# Reshaping an antibody interface against a bacterial toxin

The target is a bacterial toxin: MADYKFTEKAERDLEDIIDYTFQQWGATQTHTYLDGLEARGQLLADNPDLGTKRENLSEELLSFPYESHILYYMRQPHGITIVRVLHQSMDPVKHL

The starting binder is an antibody Fv, with heavy and light variable domains: VH: QVQLEQSGAEVKKPGSSVKVSCKASGPTSRFDSISWVRQAPGQGLEWMGRIYPNPGVANYAQKFQGRVTFTADKSTATSYMELRSLKSEDTAVYYCARIPMNISLRKMDVWGLGTTVTVSS VL: DIVMTQSPLSLPVIPGEPASISCRSSQSLLDSDGYNLLDWYLQKPGQSPQLLIYLASNRASGVPDRFSGSGSGTDFTLTISRVEAEDVGVYYCLQSFQTSAPTFGGGTKLEIK

Here is the predicted structure of the unmutated complex.
């Protein structure tokens, strides 16, 4: 099984998302979001080509939707590294 | 290596409560979760629930719903399990186990040594 | 809740011989992404449980290659190709298909004859 990692920026993105989700919708929705992220991370680690190539943003960058967000990631020898988790409405050019 | 250090053995009377701690050390992720599993003497393993310490959200097995509360203190990397209204059948060893966010679905890859809780009159 | 049924309940073996432990679930553990959400744990005498196999067939770090997991859906098998004295203990399967209601099997005690 391949694995996935988060960069420091991606971890900050995720903390902001978790805090917002908890404040807006409470504990059950937050737990569900985290469970689903766990499953999505593993799927992309094992199947990196499921993502959309984002060569216009950065060489070797891939993206995949999850809930109202987009996971931006790169291949690694051991799996993938998630570099950002941005809301689907955010301009990736401004925020990567 | 990640290690989970649990609080010491406890002897409790029926009707009281117990709070068991689980402190994580070593290379952890802030998105790791903690499961609680118990084992009565001579019995099998029983899943109690899971907490994401960040932001402190938990799910509980239906059997324990309303009697158990999981909490976490991120500043000390310590998770807690409190079981209320203790009965003699709650006598067990209580384990905490880490589920890493960055590897494989829901596997409990690191376990504490267990905390023995004895409920007797 | 998903019921997990292990067999046999007790398995005496001679060191050096193979052993096989069965785990059956009351419903399929195969998720929509193609993962079988079934893990195997070993609890050696006087110790905490330790992870052996995750997602039906993947060995955890440090687990010898004499341990293998197989199966899909509702029927799963843990195989030890050559039992060693250190393998004694109780083996548990766990389903995590239901994230709010994971359940363990009843355990299989492996003993040296």
């Amino acid at each position: 099984m391949a694995d996935y990692k988060f960069t420091e920026k991606a971890e900050r993105d995720l903390e902001d998302i978790i805090d917002y989700t908890f404040q807006q919708w409470g504990a059950t929705q937050t737990h569900t979001y985290l469970d689903g992220l766990e499953a999505r991370g593993q799927l992309l680690a094992d199947n990196p080509d499921l993502g959309t190539k984002r060569e216009n943003l950065s060489e070797e960058l891939l993206s995949f939707p999850y809930e109202s967000h987009i996971l931006y990631y790169m291949r690694q020898p051991h799996g993938i590294t998630i570099v950002r988790v941005l809301h689907q409405s955010m301009d990736p050019v401004k925020h990567l | 290596q990640v290690q989970l250090e649990q609080s010491g053995a406890e002897v409790k009377k029926p009707g009281s409560s117990v709070k068991v701690s689980c402190k994580a050390s070593g290379p952890t992720s802030r998105f790791d979760s903690i499961s609680w599993v118990r084992q009565a003497p001579g019995q099998g393993l029983e899943w109690m629930g899971r907490i994401y310490p960040n932001p402190g959200v938990a799910n509980y097995a239906q059997k324990f719903q309303g009697r158990v509360t999981f909490t976490a203190d991120k500043s000390t990397a310590t998770s807690y399990m409190e079981l209320r209204s203790l009965k003699s059948e709650d006598t067990a060893v209580y384990y905490c186990a880490r589920i890493p966010m960055n590897i494989s679905l829901r596997k409990m890859d690191v376990w504490g040594l267990g905390t023995t809780v004895t409920v007797s009159s | 809740d998903i019921v997990m049924t292990q067999s046999p309940l007790s398995l005496p073996v001679i060191p050096g011989e193979p052993a096989s432990i069965s785990c059956r679930s009351s419903q399929s553990l195969l998720d929509s992404d193609g993962y079988n959400l079934l893990d195997w744990y070993l609890q050696k005498p006087g110790q905490s449980p330790q992870l052996l196999i995750y997602l039906a067939s993947n060995r955890a770090s440090g687990v010898p290659d004499r341990f293998s997991g197989s199966g899909s859906g509702t029927d799963f098998t843990l195989t030890i190709s050559r039992v060693e004295a250190e393998d004694v203990g109780v083996y548990y399967c766990l389903q995590s298909f239901q994230t709010s209601a994971p359940t363990f099997g009843g355990g299989t005690k492996l003993e040296i004859k």

The site is largely helical. It mixes acidic residues (Glu11, Glu15, Asp35, Glu38, Asp46) with nonpolar ones (Leu14, Ile18, Phe22, Leu34, Leu43), and includes a strand carrying Tyr4 and Phe6. Numbering is sequential along each chain, and binder residues are marked heavy-chain or light-chain.

Every structure here is a model, and every binding outcome is predicted from those models rather than measured. Each candidate is built from and compared with the reference, the best design so far.

## Heavy-chain Ser29 to Ile, Asn54 to Gln, Val57 to Ile and Ser104 to Arg

What happens when side chains grow in all three heavy-chain loops? Predicted affinity decreases sharply, and no reliable pose emerges. In the reference, heavy-chain Asn54 hydrogen-bonds to target Glu15, and heavy-chain Val57 nestles against target Phe22, Ala27, Thr30 and His31. Longer side chains may disturb this fit, but no single change can be blamed.

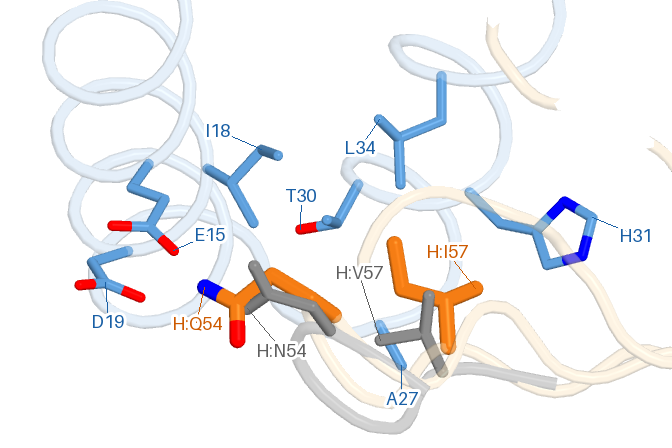
Heavy-chain Val57 to Ile and Asn54 to Gln are overlaid on the reference pose near target Glu15 and His31, with old side chains gray, new ones orange and target residues blue. In every panel, a dashed line is a polar contact in that particular model; a bond that most other predictions lack is treated as absent in the text.

## Heavy-chain Phe31 to Leu, Ala58 to Gln and Leu105 to Met; light-chain Tyr35 to His

How do changes spread across both chains add up? Predicted affinity is essentially unchanged, and the reference stays. Heavy-chain Leu31 keeps target Glu11 and Leu14 but loses Glu15 and Ile18. Light-chain His35 gives up the hydrogen bonds to target Gln42 and Asp46. Meanwhile, heavy-chain Met105 adds packing on target Tyr4 and Gln42, so gains may offset losses.

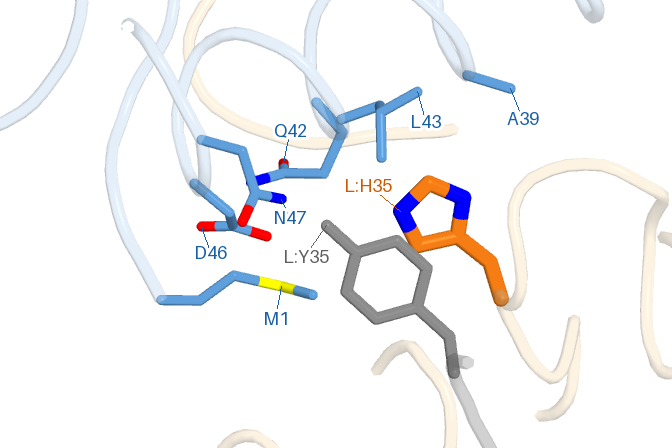
Light-chain Tyr35 to His is shown with target Gln42, Leu43 and Asp46.

## Heavy-chain Pro55 to Val and Val57 to Ala

What do these changes in CDR-H2, the second heavy-chain binding loop, do? The candidate is predicted to bind much more weakly and cannot be placed reliably. The original pair covers target Ile18, Phe22 and Thr30. Alanine offers less nonpolar surface, and removing proline may loosen the loop.

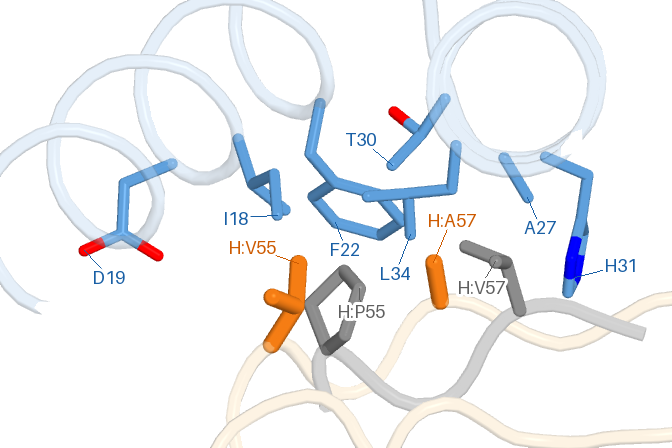
Heavy-chain Pro55 to Val and Val57 to Ala appear beside target Ile18, Phe22 and Thr30.

## Heavy-chain Ser29 to Val, Arg30 to Gln and Leu105 to Arg; light-chain Tyr54 to Asp

How does redistributing charge affect the binder? Predicted affinity decreases steeply, leaving the pose uncertain. Heavy-chain Arg30 forms salt bridges with target Glu11 and Glu15, which neutral glutamine cannot reproduce. Charges also replace the side chains resting on target Ala39 and Met1, so several causes are plausible.

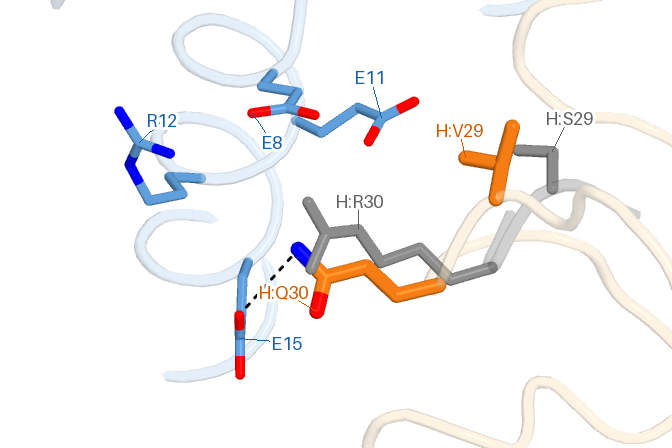
Heavy-chain Arg30 to Gln and Ser29 to Val are drawn with target Glu11 and Glu15.

## Heavy-chain Pro55 to Phe

What does an aromatic ring do in CDR-H2? Binding is predicted to be far weaker, with no dependable pose. The compact proline lies against target Ile18, Phe22 and Thr30. Phenylalanine suits that chemistry but may be too bulky among these particular neighbors.

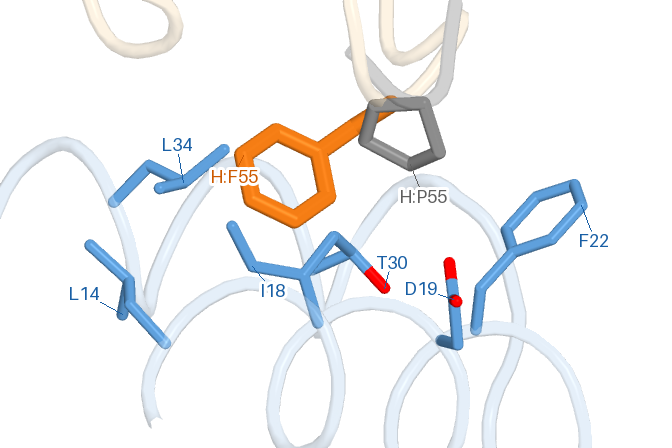
Heavy-chain Pro55 to Phe is overlaid on the reference pose near target Ile18, Phe22 and Thr30.

## Heavy-chain Asn102 to Gly; light-chain Asp33 to Phe

What follows from trimming CDR-H3 and adding a ring to CDR-L1? Predicted affinity increases, and this candidate becomes the reference. Heavy-chain Gly102 loses asparagine's packing on target Tyr4 but retains the backbone-to-backbone hydrogen bond. Light-chain Phe33 covers target Ala39 as well as Leu43, a patch that plausibly suits a ring better than a negative charge. Neither change is isolated.

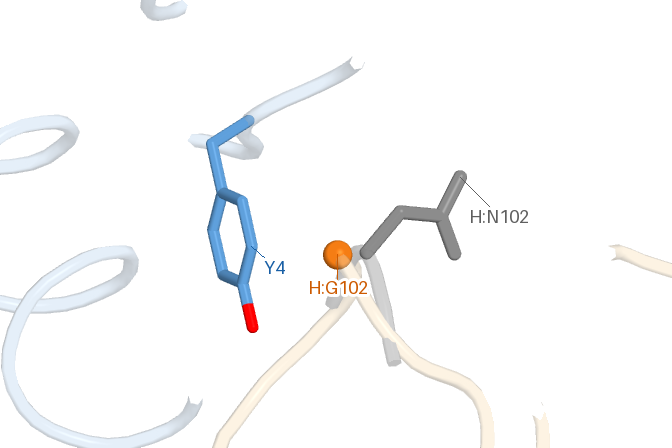
Heavy-chain Asn102 to Gly is shown beside target Tyr4.

## Heavy-chain Pro55 to Phe, on the updated reference

How does the same change behave in this background? Again the model predicts much weaker binding and finds no convincing pose. Proline here contacts target Ile18 and Thr30, and the changes just adopted apparently do nothing to accommodate a larger ring.

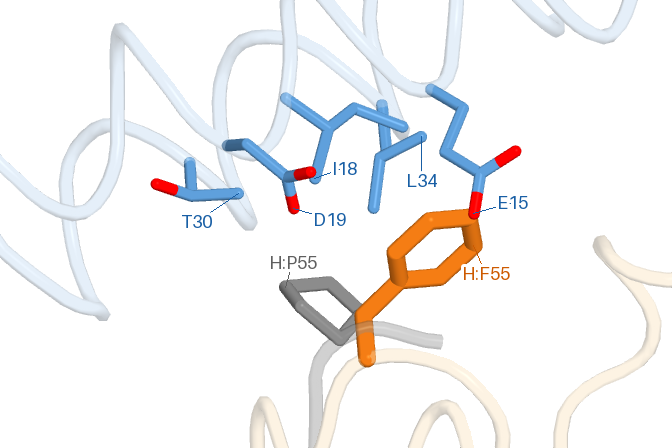
Heavy-chain Pro55 to Phe appears with target Glu15, Ile18 and Thr30.

## Heavy-chain Arg30 to Ala; light-chain Tyr54 to Arg

What if arginine leaves CDR-H1 and appears in the light-chain framework? Predicted affinity decreases. Heavy-chain Arg30 reaches target Glu8, Glu11 and Glu15 through salt bridges, whereas alanine makes no lasting contact. Light-chain Arg54 only grazes target Met1, where tyrosine packs. Either loss could matter.

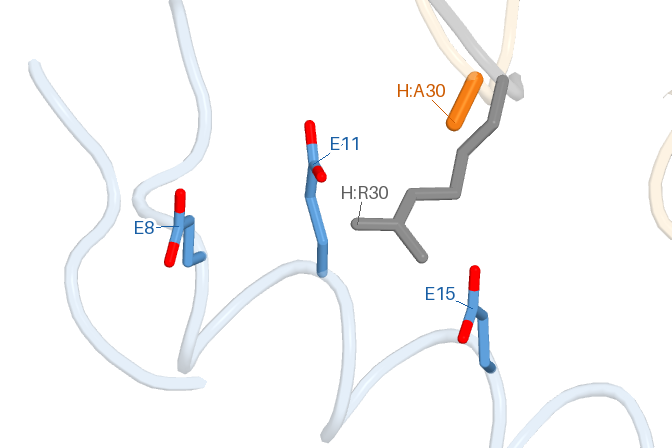
Heavy-chain Arg30 to Ala is drawn with target Glu8, Glu11 and Glu15.

## Light-chain Tyr35 to Asp and Asn58 to Ile

How do these changes in CDR-L1 and CDR-L2 fare? A large decrease in affinity is predicted, and the pose is unresolved. Both original residues touch target Met1, and the tyrosine hydrogen-bonds to target Asp46 and the Gln42 backbone. The earlier histidine candidate loses those bonds without a net penalty, so repulsion from Asp46 or lost packing may matter more.

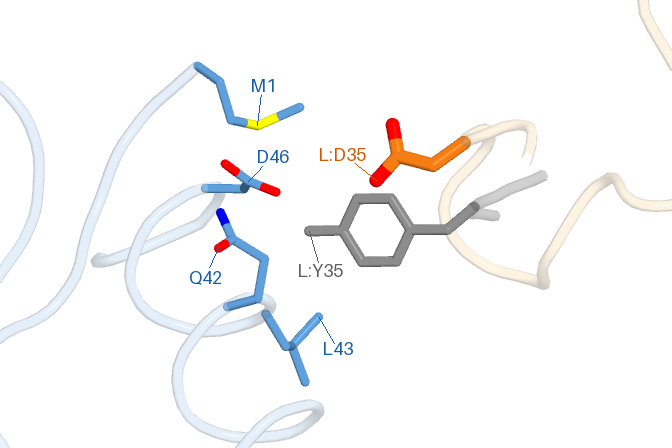
Light-chain Tyr35 to Asp is shown with target Met1, Gln42 and Asp46.

## Heavy-chain Ala58 to Leu, Ser104 to Asp and Arg106 to Thr; light-chain Phe33 to Ile

What comes of a more acidic CDR-H3 combined with two aliphatic replacements? The candidate is predicted to bind far more weakly, without a trustworthy pose. Threonine cannot replace heavy-chain Arg106's salt bridge to target Glu38, and the new aspartate faces an already acidic site. The ring covering target Ala39 and Leu43 also goes, so the cause stays open.

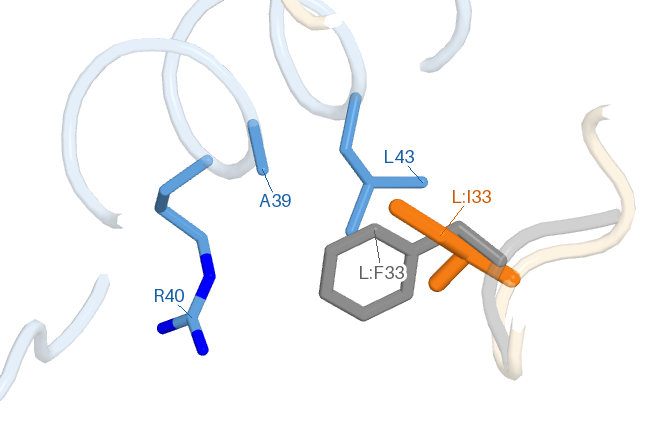
Light-chain Phe33 to Ile is overlaid on the reference pose beside target Ala39, Arg40 and Leu43.

## Heavy-chain Tyr52 to Met and Val57 to Ile

How does a more aliphatic CDR-H2 perform? The model predicts weaker binding. Heavy-chain Met52 still packs on target His31 and Leu34 but, lacking a hydroxyl, loses the hydrogen bonds to Asp35. Heavy-chain Ile57 gains a backbone hydrogen bond to target His31 while losing packing on His31 and Thr30. Both changes may contribute.

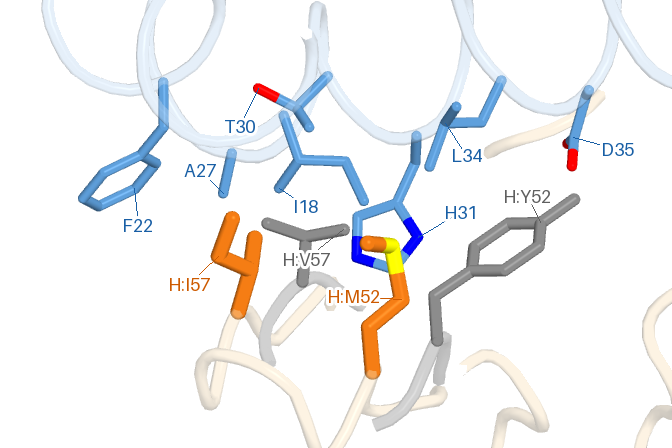
Heavy-chain Tyr52 to Met and Val57 to Ile appear with target Thr30, His31 and Asp35.

## Heavy-chain Arg50 to Lys; light-chain Phe33 to Leu

What do two conservative changes do? Predicted affinity decreases greatly. Heavy-chain Arg50 bridges target Asp35 and Glu38, while lysine reaches only Asp35. Light-chain Leu33 keeps target Leu43 but loses Ala39. Preserving charge and hydrophobicity is apparently not enough, perhaps because arginine and phenylalanine offer broader, flatter groups.

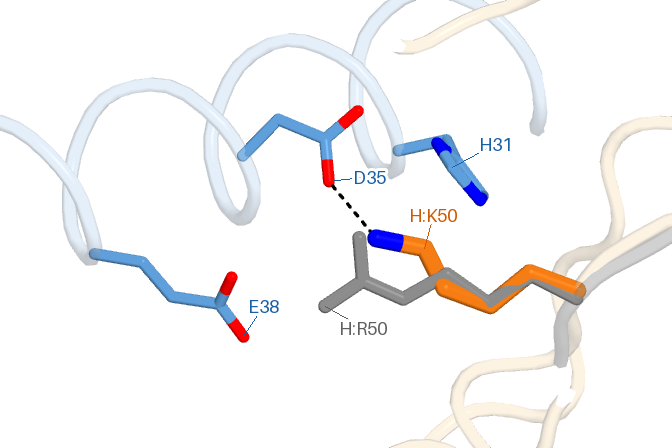
Heavy-chain Arg50 to Lys is drawn with target Asp35 and Glu38.

## Heavy-chain Arg50 to Tyr; light-chain Asn58 to Val

What about a ring in CDR-H2 and a branched side chain in CDR-L2? Much weaker binding is predicted, and no pose can be trusted. Tyrosine cannot form salt bridges with target Asp35 and Glu38, a likely cost, though the accompanying change beside target Met1 may share responsibility.

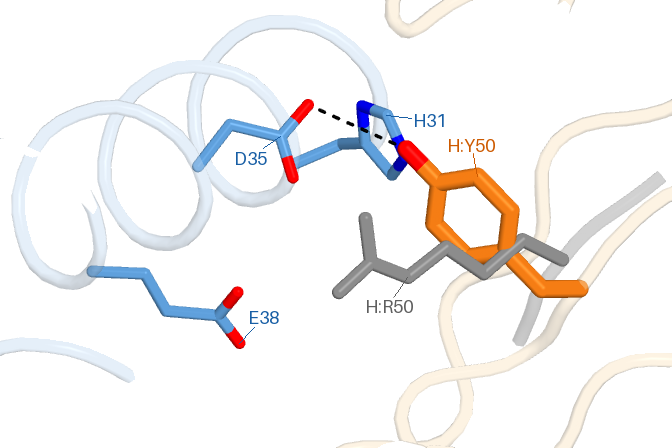
Heavy-chain Arg50 to Tyr is shown with target His31, Asp35 and Glu38.

## Heavy-chain Pro100 to Ala

What does replacing the CDR-H3 proline do? This candidate is predicted to bind more tightly and becomes the reference. Neither residue keeps contact with the target, so contacts do not explain the gain. Alanine may let the loop settle more comfortably.

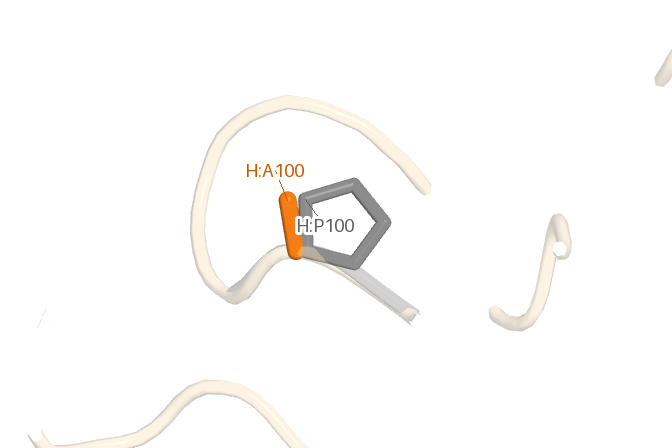
Heavy-chain Pro100 to Ala is shown with no target residue near enough to draw.

## Heavy-chain Val57 to Ile

What is the effect of one extra carbon in CDR-H2? Predicted affinity decreases. Isoleucine touches the same target residues as valine: Phe22, Ala27, Thr30 and His31. Nearby, heavy-chain Pro55 loses target Thr30, hinting that the added bulk displaces the loop in this background.

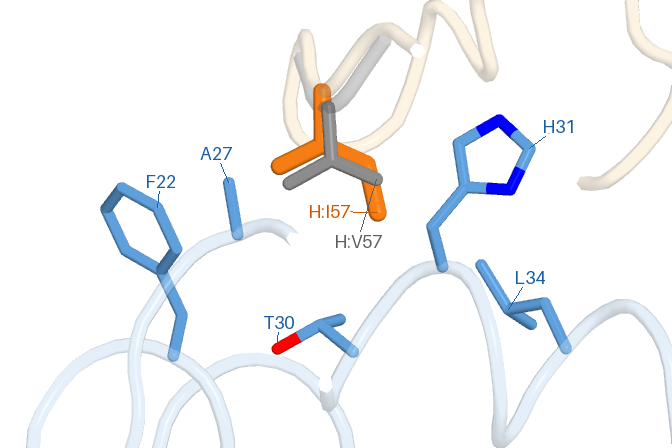
Heavy-chain Val57 to Ile appears beside target Phe22, Ala27, Thr30 and His31.

## Heavy-chain Pro55 to Phe, Val57 to Ile, Met101 to Phe and Ile103 to Ser

What happens when CDR-H2 and CDR-H3 change together? Predicted affinity increases, making this candidate the reference. Heavy-chain Phe55 packs on target Glu15 and Ile18, leaving Thr30 to heavy-chain Ile57, whose backbone hydrogen-bonds to target His31. Heavy-chain Phe101 trades target Tyr4 for Phe6 and Leu14, a nonpolar patch suited to a ring. Heavy-chain Ser103 only brushes target Tyr4.

Both CDR-H2 changes are unfavorable alone in earlier references, so the gain probably depends on the combination. It comes despite losing the bonds from heavy-chain Arg50 to target Glu38 and heavy-chain Tyr52 to target Asp35.

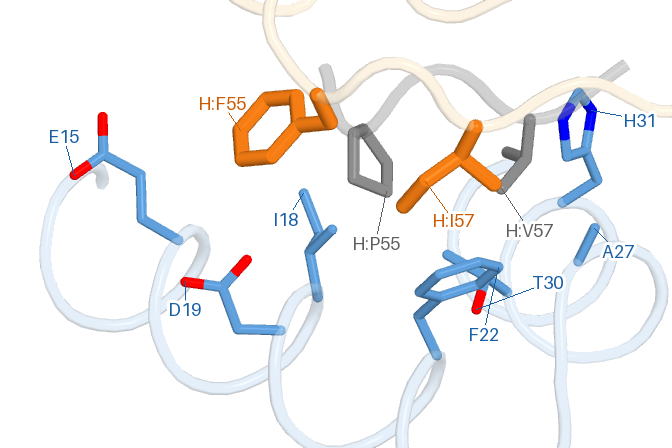
Heavy-chain Pro55 to Phe and Val57 to Ile are drawn with target Glu15, Ile18, Phe22 and His31.

## The resulting design

This last candidate is the best overall, with a confidently modeled interface and far tighter predicted binding than the start. It carries light-chain Phe33 and heavy-chain Phe55, Ile57, Ala100, Phe101, Gly102 and Ser103.

Its sequence is: VH: QVQLEQSGAEVKKPGSSVKVSCKASGPTSRFDSISWVRQAPGQGLEWMGRIYPNFGIANYAQKFQGRVTFTADKSTATSYMELRSLKSEDTAVYYCARIAFGSSLRKMDVWGLGTTVTVSS VL: DIVMTQSPLSLPVIPGEPASISCRSSQSLLDSFGYNLLDWYLQKPGQSPQLLIYLASNRASGVPDRFSGSGSGTDFTLTISRVEAEDVGVYYCLQSFQTSAPTFGGGTKLEIK

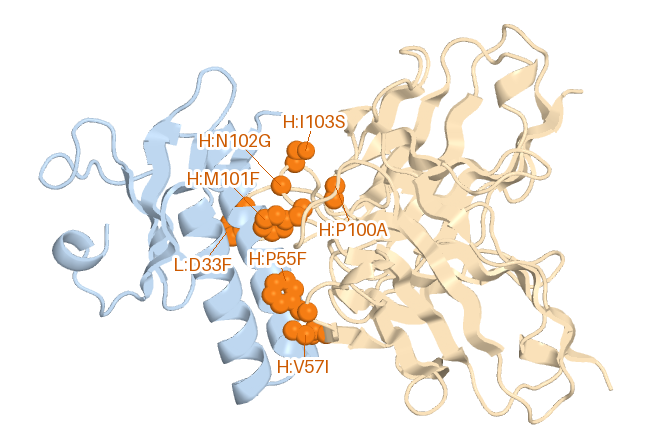
The final complex shows the target in pale blue, the binder in pale orange and side chains differing from the start as orange spheres.

## What this target wants from a binder

The predictions favor arginines facing the acidic patches: heavy-chain Arg30 at target Glu11 and Glu15, and heavy-chain Arg50 and Arg106 at target Asp35. Between those patches they favor nonpolar packing, with heavy-chain Phe31, Tyr52, Phe55, Ile57 and Phe101 covering target Phe6, Leu14, Ile18, Phe22 and Leu34. Light-chain Phe33 covers target Ala39 and Leu43, while light-chain Tyr35 combines packing with hydrogen bonds to target Gln42 and Asp46. Small residues suit heavy-chain positions 100 and 102 in the best design.

The predictions disfavor candidates that remove those arginines, place aspartate near the acidic surface or replace the light-chain Phe33 ring, though all that evidence comes from combined changes. They also disfavor enlarging heavy-chain position 55 or 57 alone: extra bulk there is favored only when both change together with CDR-H3.